# Reading a Nanobody Interface on a Bacterial HPt Domain

The target is a bacterial HPt domain, a small helical protein of the kind that relays phosphate through a histidine in bacterial signalling. The binder is a nanobody, a single antibody domain that makes contact mainly through three loops, CDR1, CDR2 and CDR3.

Target sequence: MEAINNLRSLGDEGDDTFLREIITIYLEDTPLRIADLKKSFHDGDKALFTRSAHTIKGSSANVGSSRVRSIAEQIEQRSKVEPIAGLADLIKELDQAYAEASKRLASYQV

Starting nanobody: QVQLVESGGGLVQPGRSLRLSCAASGYDLGLRYSAWYRQAPGKQRELVASIVRRDLTNYADSVKGRFTISRDNGKNTVYLQMNSLKPEDTAVYYCNVALNAYWGQGTQVTVSS

Here is the predicted structure of the unmutated complex.
């Protein structure tokens, strides 16, 4: 809730338009970054894999999707020190975490 | 590999203007969310301006009417036009894209007589 309150404080008092736009962008972008993560996993593209995890981590922090952020951080950190082929279970956990987060964040949209 | 390069900072007298630029490369972000933050010595980093989608902008109260955020999608670049600068605008200014995923190294703006 701290992250949502921080975003809300950036708009005019009583106007959640900016907050809703940020959440909308997160919900539009994050599936694309997860798709990049999965494609790069399949292709063995470590650079894109690590970058995709980094992006999901940062954007999830901004909107308060803490479980998504935590799993994305683990994916990013491990991808730097071990083969990405071993991270399939974390990717599955990330999918589940995002599905849960997207349901919660939808309550802030119109 | 994502890079953000800020430029346009410097030392200026009060009342003058500066234009900051942030050129992004290495990741197709579409510049859907771009922001400028600043951090003055001894203070926490604060949001100055943000732009989502092409035209929806938001500004800190302290800069409304003086600063303008804009972007050029063809150049993958976001700008901050800073007019009527005051000493309290002195800070390191940081570019941010992709909802806090990527940050520039910062450019110093100093407003002093």
């Amino acid at each position: 809730m701290e992250a949502i309150n921080n975003l809300r404080s950036l708009g005019d008092e009583g106007d959640d338009t900016f907050l809703r736009e940020i959440i909308t962008i997160y919900l539009e972008d994050t599936p694309l970054r997860i798709a990049d993560l999965k494609k790069s996993f399949h292709d063995g593209d470590k650079a894109l894999f690590t970058r995709s995890a980094h992006t999901i981590k940062g954007s999830s922090a901004n909107v308060g999707s803490s479980r998504v952020r935590s799993i994305a951080e683990q994916i990013e950190q491990r991808s730097k020190v071990e083969p990405i082929a071993g991270l399939a279970d974390l990717i599955k956990e990330l999918d589940q975490a995002y599905a849960e987060a997207s349901k919660r964040l939808a309550s802030y949209q119109v | 590999q994502v890079q953000l390069v800020e430029s346009g900072g410097g030392l200026v007298q009060p009342g003058r203007s500066l234009r900051l630029s942030c050129a992004a490369s290495g990741y197709d972000l579409g510049l859907r969310y771009s922001a400028w933050y600043r951090q003055a010595p001894g203070k926490q980093r604060e949001l100055v301006a943000s732009i989502v989608r092409r035209d929806l902008t938001n500004y800190a109260d302290s800069v409304k009417g003086r600063f303008t955020i804009s972007r050029d999608n063809g150049k993958n670049t976001v700008y901050l036009q800073m007019n009527s600068l005051k000493p309290e605008d002195t800070a390191v200014y940081y570019c941010n894209v992709a909802l806090n995923a990527y940050w520039g190294q910062g450019t110093q703006v100093t407003v002093s007589s």

Residue numbers simply count along each chain as shown. The site on the target is mostly helical and has three characters. L10, F18, I22, I25 and Y26 offer a greasy surface; E21, E28, D29 and D36 bring negative charge; R33, R51, H54, T55, G58, S59 and N62 form a more polar, partly basic region.

Every structure and every outcome here is computed, not measured. The starting design has no reliable predicted pose, so its contacts cannot be read. Each variant below is compared with the working design, the best one so far.

## 1. R32→K

R32 lies in CDR1 of the nanobody. What happens when arginine gives way to lysine, shorter but still positive?

Result: the predicted effect is negative, and the working design stays as it is. Neither version has a dependable pose, so no contact explains the drop. Keeping the charge is evidently not enough here.

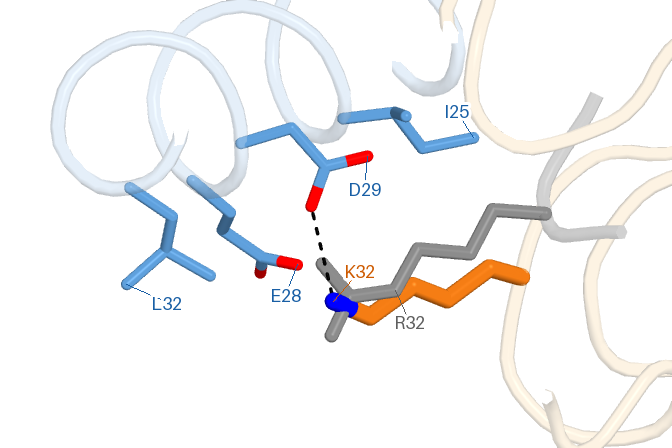
Close-up of R32→K, with the old side chain gray, the new one orange and target residues I25, E28, D29 and L32 blue. Dashes in these pictures mark polar contacts in a single prediction; the text follows the consensus of the predictions, so the two can differ.

## 2. N100→H

N100 sits in CDR3. How does the design respond to histidine, a larger side chain with an aromatic ring?

Result: predicted affinity decreases, so asparagine stays. The pose is again unreliable before and after, and the cause remains open.

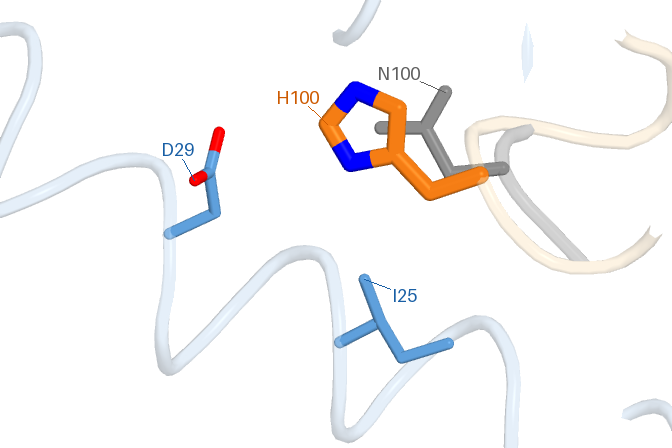
Close-up of N100→H near target residues I25 and D29, with the old binder laid onto the new pose.

## 3. Y33→I

Y33, in CDR1, is aromatic and carries a hydroxyl. Does isoleucine, greasy but without ring or hydroxyl, serve as well?

Result: no, the predicted effect is negative and Y33 is kept. With no trustworthy pose for either version, the contacts cannot say what is lost.

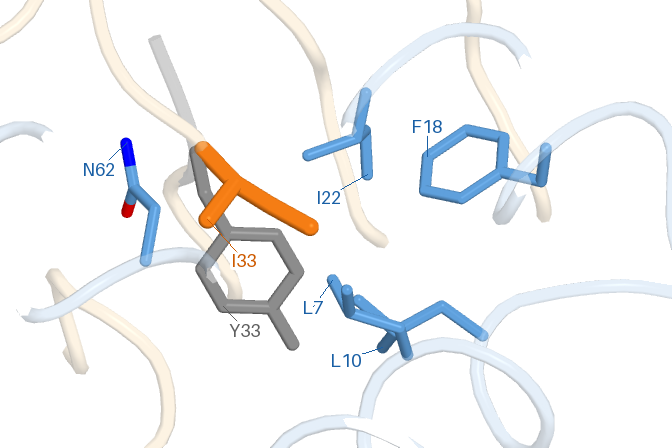
Close-up of Y33→I near target residues L7, L10, F18, I22 and N62, with the old binder laid onto the new pose.

## 4. L29→W

L29 is another CDR1 residue. What does tryptophan, much larger and aromatic, do in its place?

Result: predicted affinity increases, and this variant becomes the working design. A confident pose now appears, in which W29 packs against target residues R33, R51 and T55 and hydrogen-bonds to D36. The old contacts are unknown, but the broad aromatic surface probably helps.

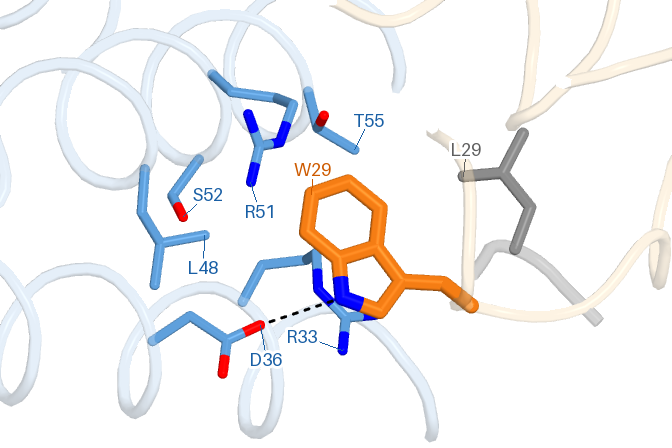
Close-up of L29→W among target residues R33, D36, L48, R51, S52 and T55.

## 5. W29→Y + L99→M + Y102→R

This variant changes CDR1 once and CDR3 twice. In the working design, can tyrosine replace W29 while methionine replaces L99 and arginine replaces Y102?

Result: predicted affinity decreases sharply, and none of the three is kept. Before the change, L99 packs on target residues I22, Y26, S59 and N62, while Y102 packs on H54 and T55 and hydrogen-bonds to T55 and to the backbone of R51. Afterwards the pose is no longer reliable. A positive charge at 102, near the target's R51, is a plausible problem, but the three effects cannot be separated.

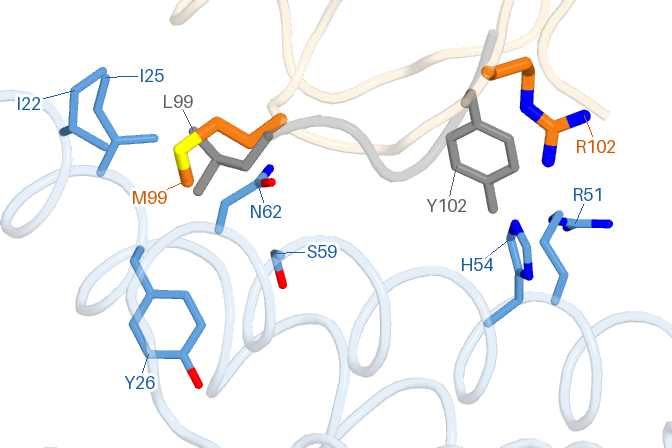
Close-up of L99→M and Y102→R among target residues I22, I25, Y26, R51, H54, S59 and N62.

## 6. R32→K + S50→T + Y102→W

Here R32→K returns, now joined by a slightly larger CDR2 side chain at 50 and a larger aromatic one at 102 in CDR3. How does the trio fare?

Result: the predicted effect is positive, and all three substitutions are carried forward. K32 still packs on I25 and D29 and keeps a salt bridge with D29, though not the one R32 makes with E28. T50 packs on F18, which S50 hardly reaches. W102 packs on R51 and H54 and keeps a hydrogen bond to T55. Extra nonpolar surface may contribute, but this variant alone cannot assign the credit.

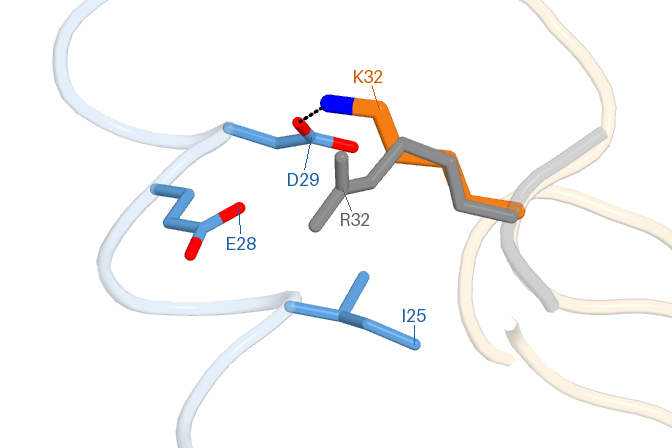
Close-up of R32→K near target residues I25, E28 and D29.

## 7. R53→S + N58→K + L99→I

Two CDR2 residues and one CDR3 residue change together. Do a smaller side chain at 53, a positive one at 58 and a differently branched one at 99 suit the site?

Result: predicted affinity falls by a large margin, and the working design is unchanged. R53 loses salt bridges with E21 and E28, leaving S53 a hydrogen bond to E21. K58 gains a salt bridge with D12. I99 still packs on I22, Y26, S59 and N62 but loses the backbone hydrogen bond to N62. The lost bonds may matter, though the substitutions remain entangled.

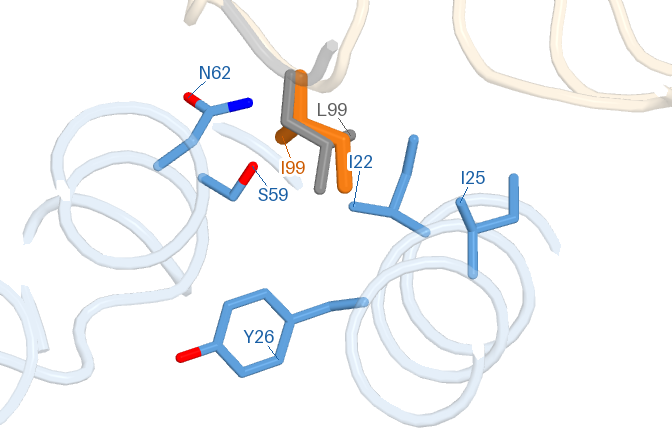
Close-up of L99→I among target residues I22, I25, Y26, S59 and N62.

## 8. N58→K

Now the CDR2 substitution N58→K stands alone. What does it do without companions?

Result: the predicted effect is neutral, and N58 stays for now. N58 packs on L10 and F18 and hydrogen-bonds to the backbone of L10; K58 packs only on F18. Those lost contacts apparently carry little weight in the prediction.

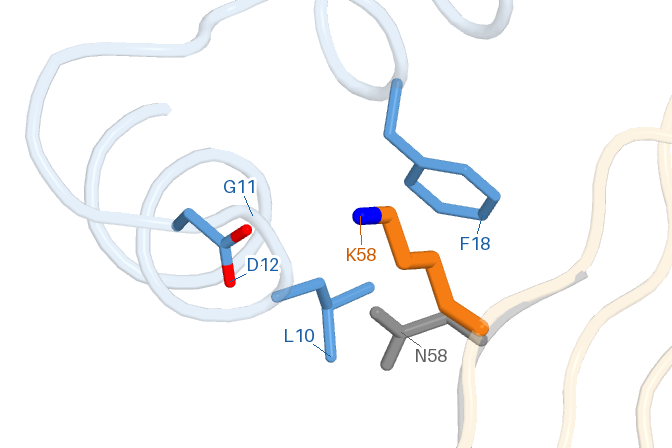
Close-up of N58→K near target residues L10, G11, D12 and F18.

## 9. W29→F

Phenylalanine is aromatic like W29 but smaller, and it cannot hydrogen-bond through its side chain. Is that enough in CDR1?

Result: predicted affinity barely moves, and tryptophan stays. F29 keeps the packing on R33, R51 and T55 but loses the hydrogen bond to D36. This suggests that the aromatic packing matters more than that bond.

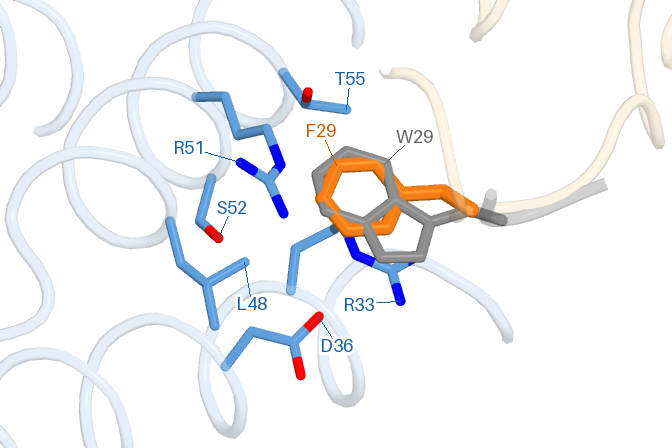
Close-up of W29→F among target residues R33, D36, L48, R51, S52 and T55.

## 10. N100→F + A101→L + W102→F

Three neighbours in CDR3 all become greasy and fairly bulky. Does the loop still fit?

Result: the predicted effect is strongly negative, and the old loop is kept. In it, N100 only grazes N62, A101 packs on T55 and G58 with a backbone hydrogen bond to H54, and W102 holds R51, H54 and T55. The variant has no reliable pose. Added bulk beside G58 may crowd the loop, but no single substitution can be blamed.

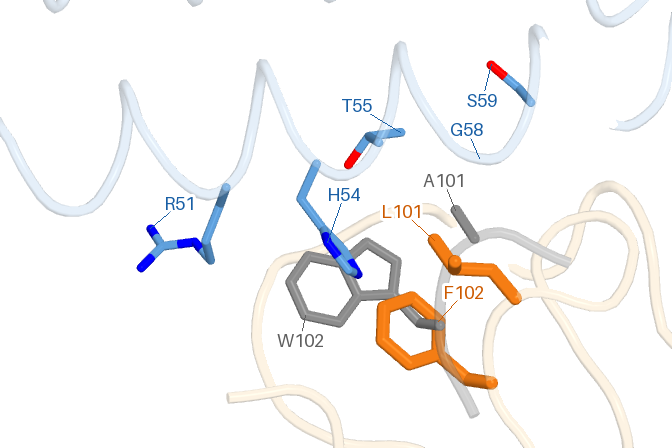
Close-up of A101→L and W102→F among target residues R51, H54, T55, G58 and S59.

## 11. N100→D

Aspartate is close to asparagine in size but negatively charged. What does that one change do at CDR3 position 100?

Result: predicted affinity decreases, and N100 remains. D100 gains a hydrogen bond to N62, while neighbouring L99 loses its backbone hydrogen bond to the same residue. The new bond seems not to repay the lost one.

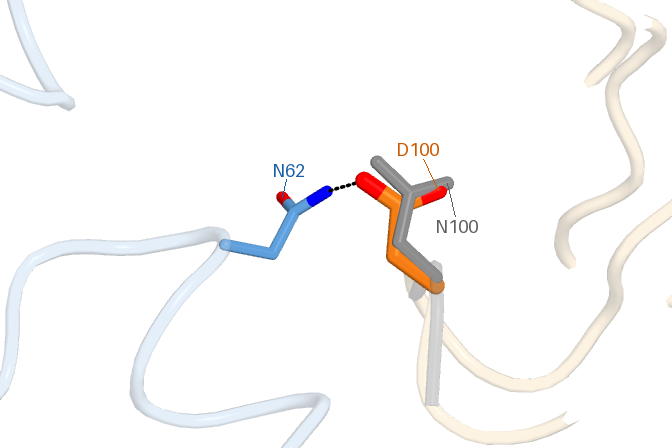
Close-up of N100→D near target residue N62.

## 12. W102→Y

This substitution restores the tyrosine that CDR3 carried at 102 earlier, and changes nothing else. Are the two aromatic residues interchangeable?

Result: they are not; predicted affinity drops steeply, and W102 stays. Y102 still packs on H54, hydrogen-bonds to T55 and gains a bond to the backbone of R51, but it loses the packing on R51. Tryptophan's larger ring surface probably matters, although so modest a change in contacts does not fully explain so large a loss.

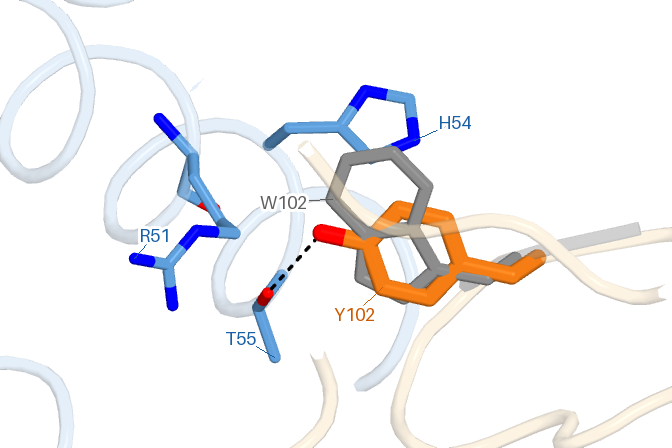
Close-up of W102→Y among target residues R51, H54 and T55.

## 13. G26→W + L56→V + L99→N

One substitution falls in each CDR: a large aromatic at 26, a smaller greasy side chain at 56 and a polar one at 99. How do they do together?

Result: the predicted effect is strongly negative, and none is adopted. W26 gains packing on R51, but V56 loses L56's contact with F18. N99 keeps only S59, giving up Y26 and N62. Putting a polar side chain on the greasy Y26 surface is a likely cost, shared to an unknown degree with the other changes.

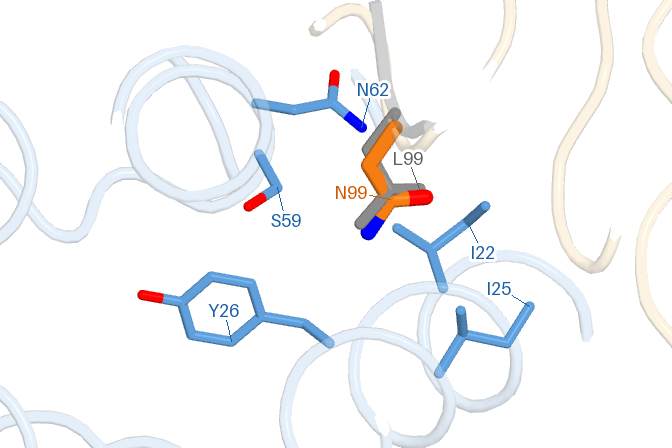
Close-up of L99→N among target residues I22, I25, Y26, S59 and N62.

## 14. W29→Y + A101→H + W102→H

What if tyrosine takes position 29 in CDR1 while two histidines enter CDR3 at 101 and 102?

Result: predicted affinity decreases by a wide margin, and the working design holds. The contacts of W29 with R33, R51, T55 and D36, and those of A101 and W102 around H54, can no longer be read with confidence. Losing the large ring at 102 fits the previous variants at that position, but the shares of the other two are unknown.

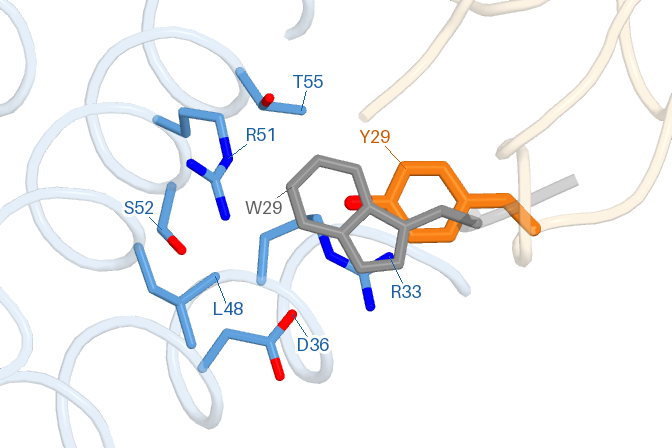
Close-up of W29→Y among target residues R33, D36, L48, R51, S52 and T55.

## 15. R53→G + L56→R + W102→R

Here CDR2 loses a charge at 53 and gains one at 56, while CDR3 gains one at 102. Does the rearrangement suit the target?

Result: the predicted effect is heavily negative, and nothing is kept. The working design has R53 in salt bridges with E21 and E28, L56 on F18, and W102 on R51 and H54; the variant has no dependable pose. Arginine at 102 again places like charge near R51, a possible but unisolated cause.

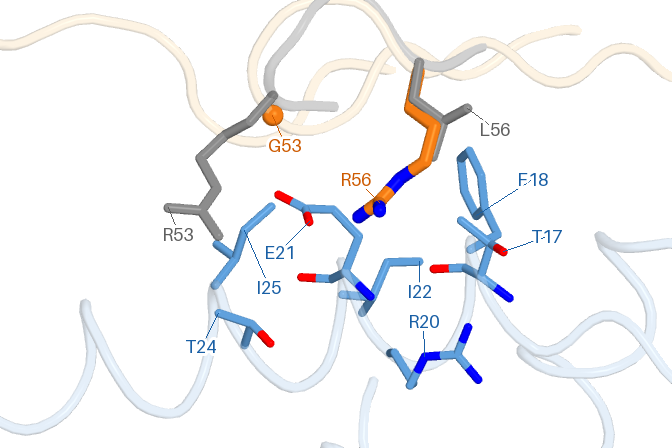
Close-up of R53→G and L56→R near target residues T17, F18, R20, E21, I22, T24 and I25, with the variant laid onto the earlier design's pose.

## 16. Y33→S + R53→S + N58→K

Y33 in CDR1 and R53 in CDR2 both shrink to serine, and N58 in CDR2 becomes lysine. What is the combined effect?

Result: predicted affinity increases, and all three substitutions enter the working design. Y33 packs on I22, whereas S33 only skims I22 and I25. S53 trades two salt bridges for a hydrogen bond to E21 and packing on E21 and I25. K58 still packs on L10 and F18. Smaller side chains may let the loops sit more comfortably. Since N58→K is neutral alone, the gain more likely involves 33, 53 or the combination.

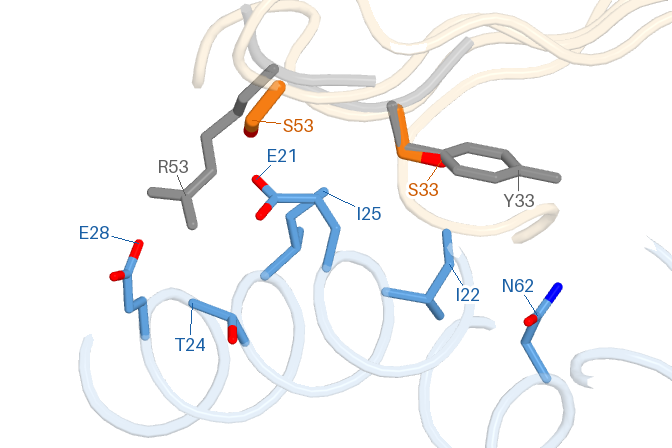
Close-up of Y33→S and R53→S among target residues E21, I22, T24, I25, E28 and N62.

## 17. K32→F + A98→D + N100→I

CDR1 swaps a positive charge for an aromatic ring, while CDR3 gains a negative charge at 98 and a greasy side chain at 100. Where does that leave the interface?

Result: predicted affinity decreases, and the working design is retained. The nanobody adopts a different pose. K32's salt bridges with E28 and D29 vanish, and F32 packs on T55 instead. D98 hydrogen-bonds to S59, and I100 packs on L7, L10, F18, I22 and N62. Losing a positive charge that faces acids is a plausible cost, but the shifted pose prevents a clean comparison.

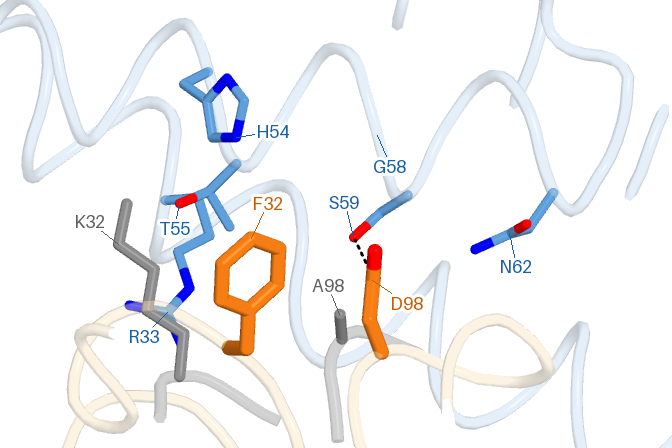
Close-up of K32→F and A98→D near target residues R33, H54, T55, G58, S59 and N62, with the old binder laid onto the new pose.

## 18. R54→G

R54, in CDR2, forms a salt bridge with E21. What follows when glycine removes the side chain entirely?

Result: the predicted effect is negligible, and R54 stays. The salt bridge goes, as does S53's hydrogen bond to E21, yet the prediction hardly responds. These polar links at E21 therefore look dispensable.

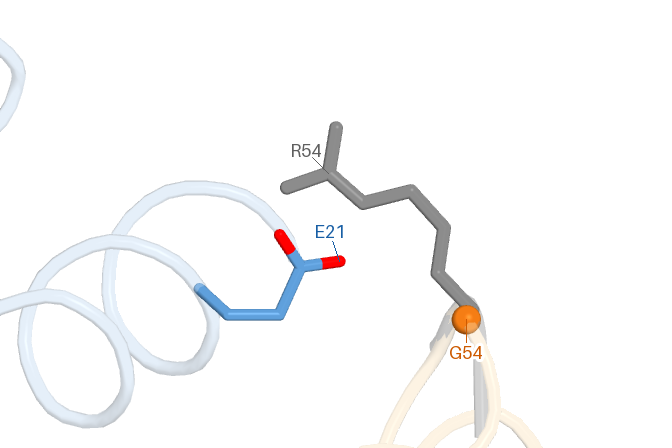
Close-up of R54→G near target residue E21.

## 19. S34→A

S34 is a CDR1 residue with no lasting contact to the target. Does removing its hydroxyl make any difference?

Result: predicted affinity is essentially unchanged, and serine stays. A34 makes no lasting contact either; the only shift is that K32 no longer packs on D29. A residue away from the interface would be expected to matter little.

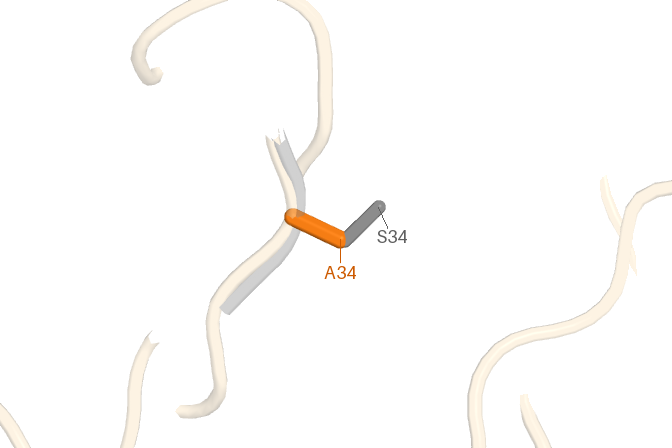
Close-up of S34→A, with no target residue near enough to be drawn.

## What this target wants from a binder

The best design overall is the working design formed by Y33→S + R53→S + N58→K, and it is predicted to be far better than the start.

Final nanobody: QVQLVESGGGLVQPGRSLRLSCAASGYDWGLKSSAWYRQAPGKQRELVATIVSRDLTKYADSVKGRFTISRDNGKNTVYLQMNSLKPEDTAVYYCNVALNAWWGQGTQVTVSS

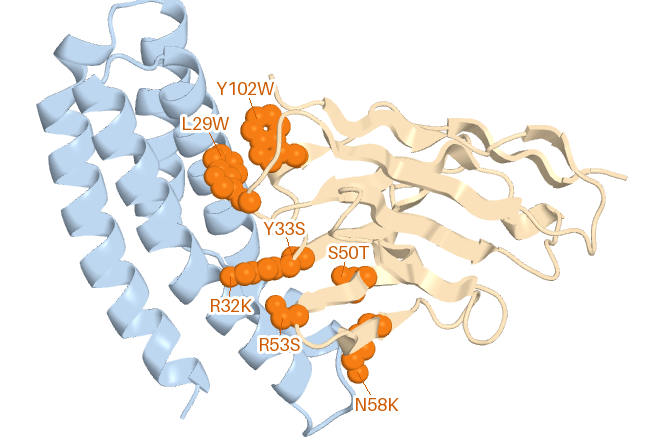
The whole final complex, with the target pale blue, the binder pale orange and the side chains that differ from the start shown as orange spheres.

The predictions favor a large aromatic side chain at two binder positions. At 102, tryptophan beside R51, H54 and T55 is the clearest preference, since tyrosine alone costs a great deal; phenylalanine, histidine and arginine appear only in losing combinations. At 29, tryptophan improves on leucine and phenylalanine does about as well, so the ring seems to matter more than the bond to D36. Tyrosine there is untested alone.

Between these, CDR3 appears to need a greasy L99 against I22, I25, Y26, S59 and N62, and a small A101 against T55 and G58. Every replacement tried at either position loses, but always in company. N100 is best left alone: histidine and aspartate each lower the prediction singly.

Around the acidic residues, K32 pairs with E28 and D29, though its own contribution is never isolated. In CDR2, T50, V52 and L56 offer nonpolar contact around F18, with the benefit of T50 likewise unisolated. Serine at 33 and 53 works in the final combination, R54 seems optional, and 58 tolerates asparagine or lysine.

What the predictions advise against is negative charge at 100 and loss of the tryptophan at 102. More tentatively, they also caution against arginine near R51, polar side chains at 99 and bulk at 101. More hydrogen bonds or salt bridges do not by themselves predict a better binder here.